Researcher: A tyrosine on one of the target's helices lies against both helices of this minibinder. The target is a nickel superoxide dismutase from Chloroflexota.

Target sequence: MFNPIGWTKPEIAQAHCDIPCGIYDPVSAKIAAQTVQKMVLRMQALERPGDGDAAGFADYANKIARYVEVKEQHAETCKHELAVLWADYGWPNTPAGFDVHATFNSAIKLAGQCKQNVDMAKCEELVSACDAIAAAFWATKGETYSDPHSAARYGS

Starting binder: NDDDFLQQIQRAVQFIRYFLRRHGFDGDDYDYDYDDDYYYGPRGRRLFRALVIAIVIIIIANN

How do they meet?

Modeller: That tyrosine is Tyr60. The binder's first helix also reaches the target's loop around Val118, while its second lies along target Phe57 to Glu69. Every structure and outcome here comes from computation, with no experimental measurement.

Researcher: Would the D29W/F48W variant be predicted to bind less well than the starting design?

Modeller: No, about as well. Binder loop residue Asp29 gives up a salt bridge to target Lys115 but also escapes the like charge of Glu76, which may even out. Binder Trp48 only grazes target Glu69, where phenylalanine packed.

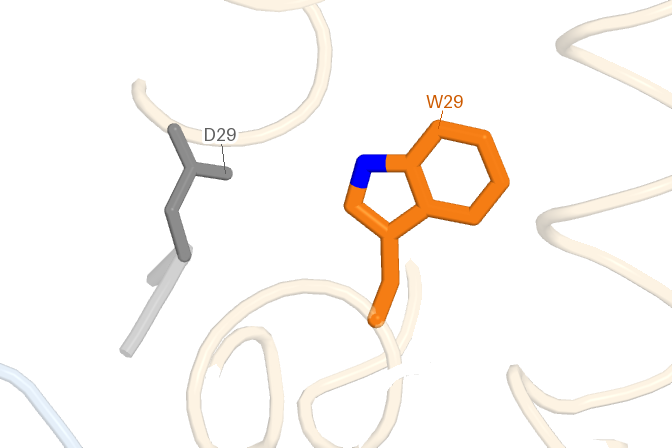
D29W, with no target residue near enough to draw; close-ups show old side chains gray, new ones orange and target residues blue. In every panel, a dashed line is a polar contact in that particular model; the text follows the consensus of the predictions, so the two can differ.

Researcher: Might D29E/D36E/V52A be expected to bind more poorly?

Modeller: No, binding should be similar. Neither new loop glutamate holds the target, and shortening binder Val52 loses its packing on target Ala65. The binder shifts and its Val13 picks up Ala65, perhaps compensating.

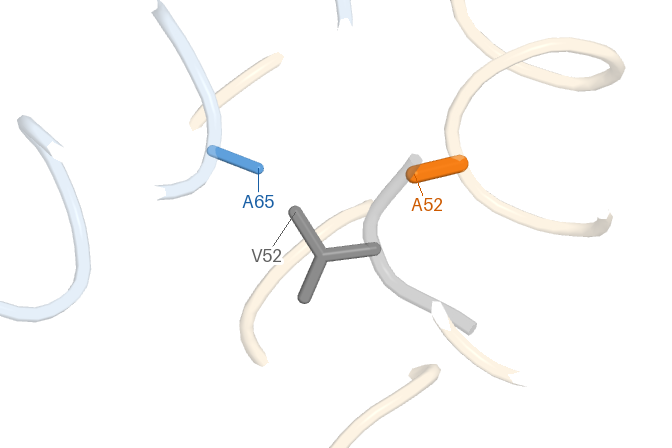
V52A beside target Ala65.

Researcher: Is the D33Y variant a stronger or weaker binder in the predictions?

Modeller: Neither, about on par. The new tyrosine in the binder's loop packs against target His80, where aspartate had no steady contact, but brings no clear gain. The starting design stays.

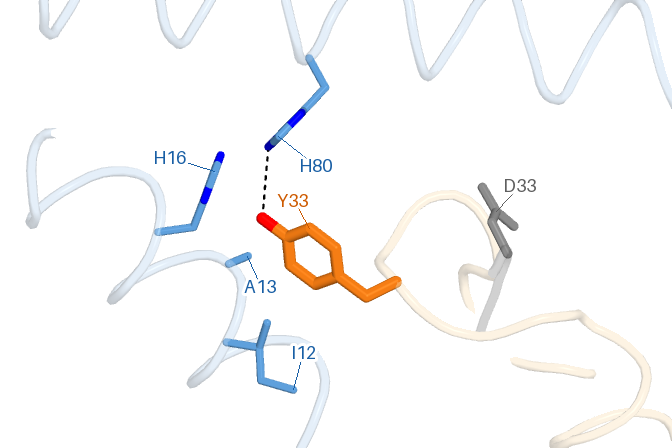
D33Y with target Ile12, Ala13, His16 and His80.

Researcher: Would D3Q/D33Y/I57L strengthen the modelled grip?

Modeller: Yes, and it becomes the best design so far. Binder Asp3 only brushed target Gln44, whereas the longer, neutral Gln3 hydrogen-bonds to it and to the Val118 backbone. Binder Leu57 keeps target Ala61 and adds Phe57. Tyr33 has no steady contact here and was neutral alone, so the helix replacements are the likelier contributors.

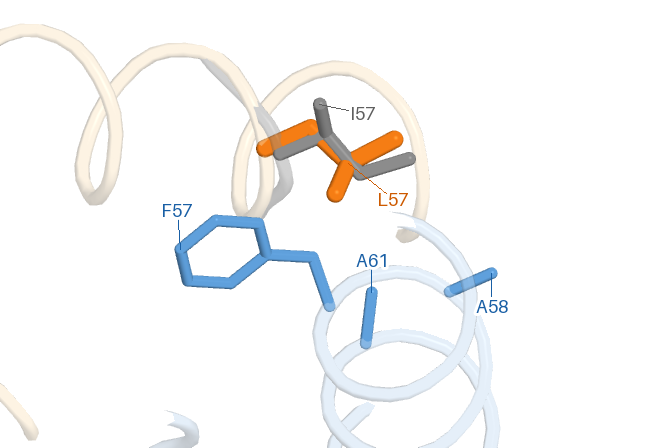
I57L with target Phe57, Ala58 and Ala61.

Researcher: Would Q10M/Q14Y/V52I be predicted to bind less well than that design?

Modeller: No, about as well, so it isn't kept. In the first helix, Met10 trades glutamine's hydrogen bonds for packing on target Val68 and Lys71, while Tyr14 loses a hydrogen bond to target Glu72. Binder Ile52 extends its packing to target Val68. Gains and losses may cancel.

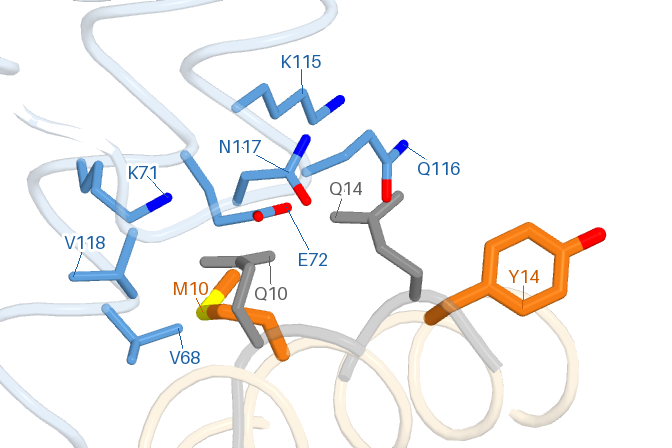
Q10M/Q14Y with target Val68, Lys71, Glu72 and Lys115 to Val118.

Researcher: Might Q3Y/L6I/Y34W be expected to bind more poorly?

Modeller: Yes, far poorer binding is expected, and no reliable pose emerges. Binder Gln3 supplied hydrogen bonds, Leu6 nestled against target Met43, Gln44 and Val118, and Tyr34 had no steady contact. A bulky ring or a differently branched side chain may spoil the first helix's fit, though no replacement is isolated.

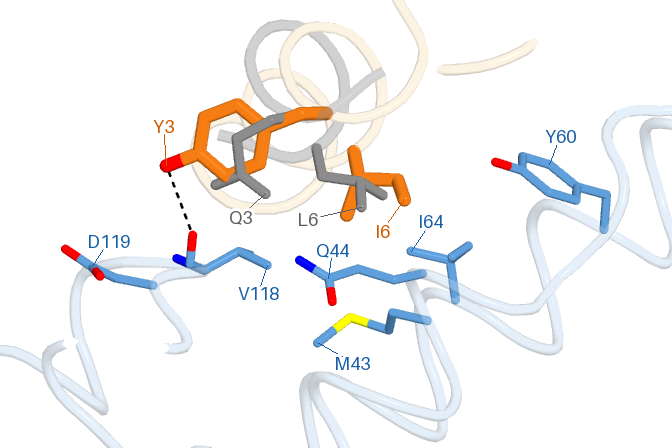
Q3Y/L6I with target Met43, Gln44, Tyr60, Ile64 and Val118.

Researcher: Is Q10M alone predicted to be stronger or weaker than the best design so far?

Modeller: Stronger, and it is carried forward. Binder Gln10 hydrogen-bonded to target Lys71, Glu72 and the Lys115 backbone. Methionine gives that up, keeps the packing on Gln116 to Val118, and adds Val68 and Lys71. A flexible, nonpolar side chain apparently suits this pocket, and Q14Y/V52I probably masked the benefit earlier.

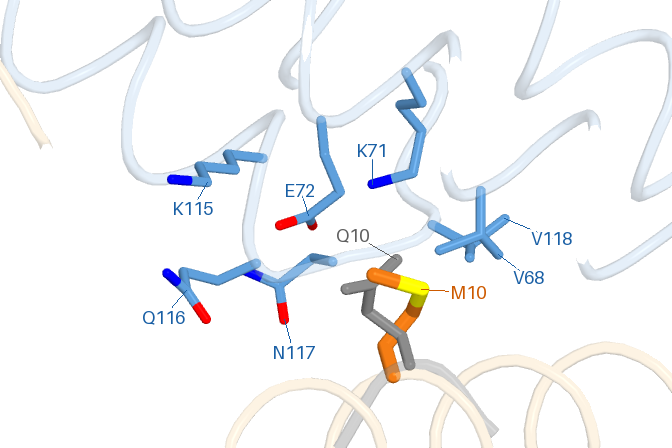
Q10M with target Val68, Lys71, Glu72 and Lys115 to Val118.

Researcher: Would D2Q/I53A strengthen the predicted grip?

Modeller: Yes, and both are kept. Binder residue 2 exchanges a salt bridge with target Arg48 for hydrogen bonds to the Met43 and Gln44 backbone. Binder Ala53 touches only target Ala61, letting go of Asn62 and Ala65, while binder Val52 gains target Val68. The smaller side chain may help the second helix settle, but either replacement could be responsible.

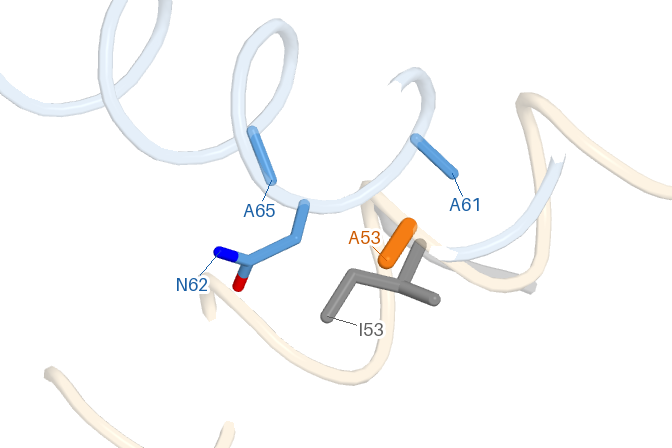
I53A with target Ala61, Asn62 and Ala65.

Researcher: Would M10E be predicted to bind less well?

Modeller: Yes, far less well. The binder's glutamate forms a salt bridge with target Lys71, but loses Val68 and sits near the negative Glu72. Since neutral glutamine was tolerated and methionine preferred, enclosing a charge here probably costs more than the salt bridge returns.

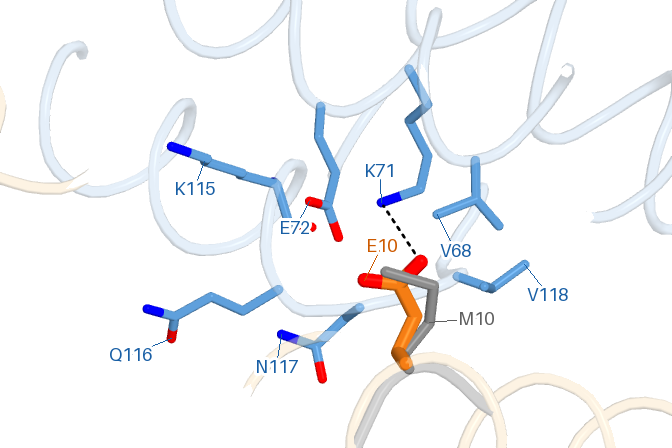
M10E with target Val68, Lys71, Glu72 and Lys115 to Val118.

Researcher: Might F5S/L6M/A53L be expected to bind more poorly?

Modeller: Yes, much more poorly. Binder Ser5 loses the ring that lay on target Arg48 and Tyr60, Met6 trades target Gln44 for Ile64, and Leu53 adds target Ala65. The binder shifts, losing hydrogen bonds from its Gln2, Gln3 and Gln7. The missing ring is a plausible cause, but the three effects can't be separated.

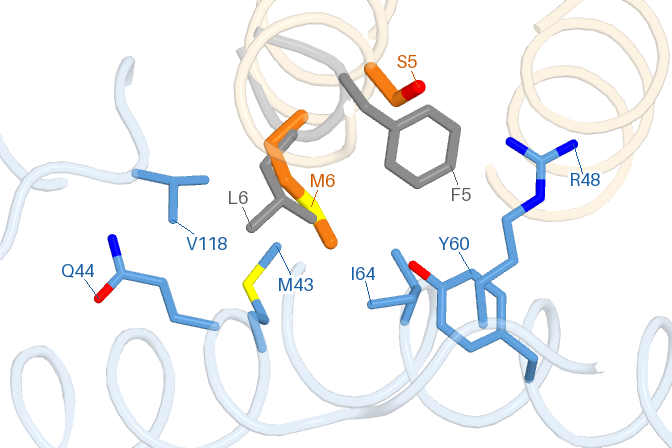
F5S/L6M with target Met43, Gln44, Arg48, Tyr60, Ile64 and Val118.

Researcher: Is D35Y a stronger or weaker binder in the predictions?

Modeller: Neither, so it isn't kept. Binder Asp35 skimmed target Glu76 and His80, and tyrosine both packs and hydrogen-bonds with His80. As with D33Y, reaching that histidine from the loop seems to add little.

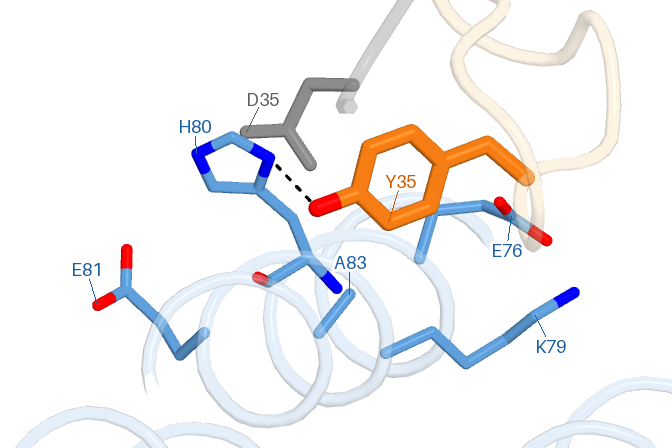
D35Y with target Glu76, Lys79, His80, Glu81 and Ala83.

Researcher: Would R21E/Y39W/N63Q strengthen the modelled grip?

Modeller: Yes, making it the best design so far. None of the old residues had a steady target contact, and Glu21 still has none. But the broad ring of binder Trp39 lies across target Glu72, Gln73 and Glu76, and the terminal Gln63 hydrogen-bonds to target Arg48. Either may help, although binder Phe5 loses its contact with that arginine.

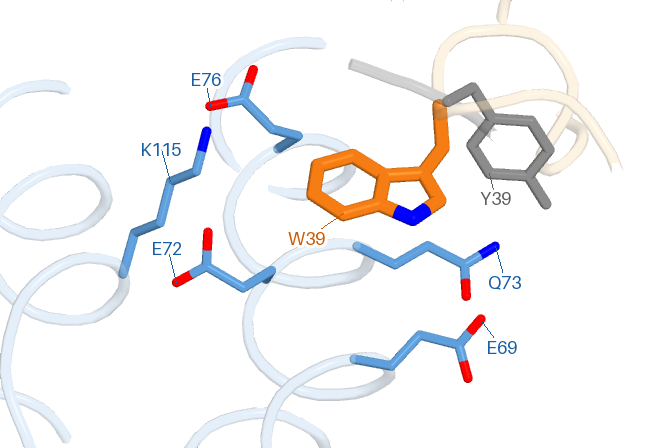
Y39W with target Glu69, Glu72, Gln73, Glu76 and Lys115.

Researcher: Would Q7Y be predicted to bind less well?

Modeller: Yes, less well. Binder Gln7 packs on target Asn117 and hydrogen-bonds to it and to the Val118 backbone. Tyrosine finds no steady contact, and binder Gln2 loses target Gln44 as the pose moves. The amide seems to fasten the helix to this loop.

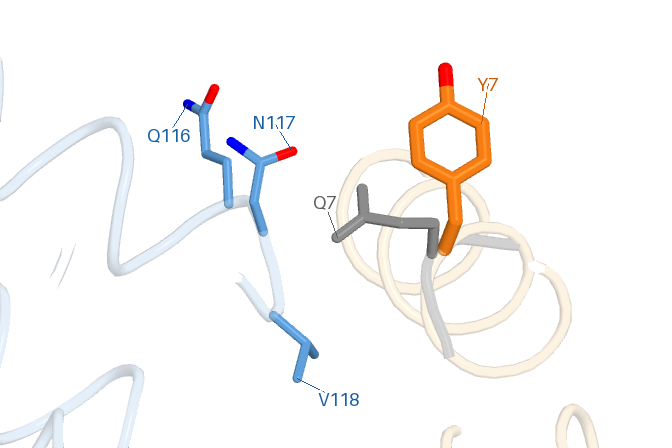
Q7Y with target Gln116, Asn117 and Val118.

Researcher: Might Q3I be expected to bind more poorly?

Modeller: Yes, poorer binding is expected. Isoleucine's side chain can't make the hydrogen bonds to target Gln44 and the Val118 backbone, and binder Gln7 also loses its bond to target Asn117. This supports a real role for Gln3 in the earlier gain.

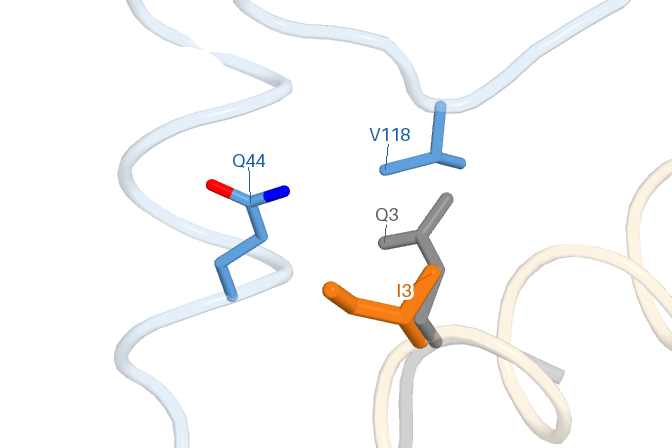
Q3I with target Gln44 and Val118.

Researcher: Is D28E predicted to be stronger or weaker?

Modeller: Neither, about on par. Both acids sit in the binder's loop without steady target contact. The pose shifts and binder Met10 loses target Lys71, at no evident cost.

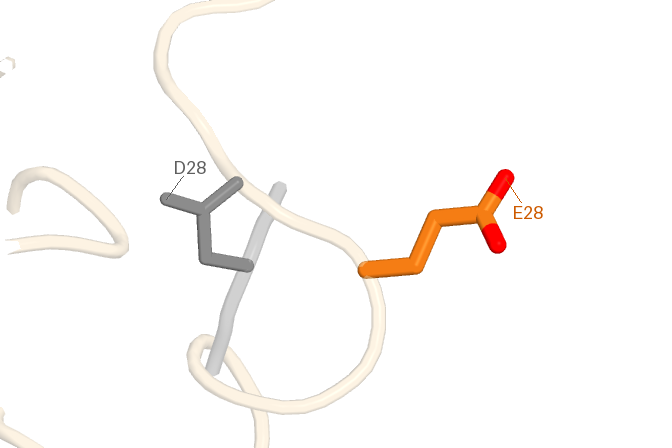
D28E, with no target residue near enough to draw.

Researcher: Would I9V/Q14R/D31H strengthen the predicted grip?

Modeller: No, binding stays roughly where it was. Binder Ile9, Gln14 and Asp31 only grazed target Ile64, Gln116 and Pro4 respectively. Arg14 still brushes Gln116 and the other two lose touch, so there was probably little to lose.

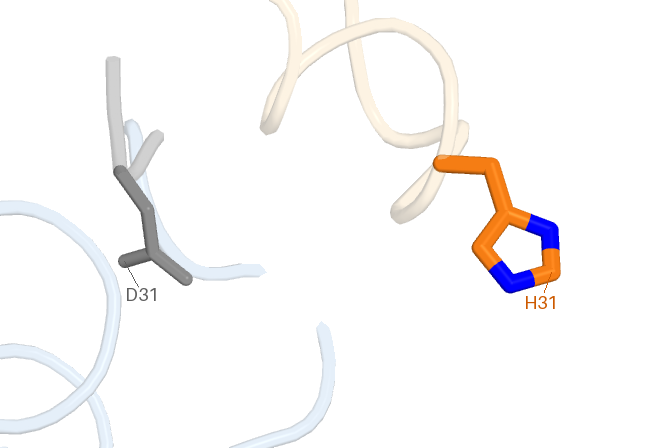
D31H, with no target residue near enough to draw.

Researcher: Which design is best overall?

Modeller: The one carrying D2Q/D3Q/Q10M/R21E/D33Y/Y39W/I53A/I57L/N63Q. It is predicted to bind far better than the starting design, with a confidently modelled interface.

Final binder: NQQDFLQQIMRAVQFIRYFLERHGFDGDDYDYYYDDDYWYGPRGRRLFRALVAAIVLIIIANQ

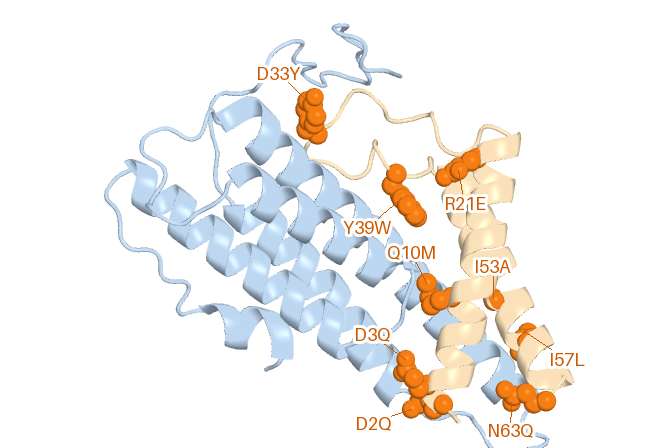
The final complex, with the target pale blue, the binder pale orange and side chains that differ from the start as orange spheres.

Researcher: What does this target want from a binder?

Modeller: The predictions favor a first helix with glutamines at 3 and 7, hydrogen-bonding to target Gln44, Asn117 and the Val118 backbone, and nonpolar methionine at 10, between target Val68 and Val118. They also support keeping Phe5 on target Tyr60 and Leu6 on Met43, though those were changed only in combinations.

On the second helix, nonpolar Val52, Ala53, Val56, Leu57 and Ile60 cover the target from Phe57 to Val68, while binder Arg17 and Arg49 pair with target Glu72 and Glu69. Binder Gln2, Trp39 and Gln63 add contacts in favored variants, with their individual worth unresolved.

The predictions argue against a negative charge at binder position 10 and against trading the amides at 3 and 7 for nonpolar or aromatic side chains. They offer little reward for reaching target His80 from the loop.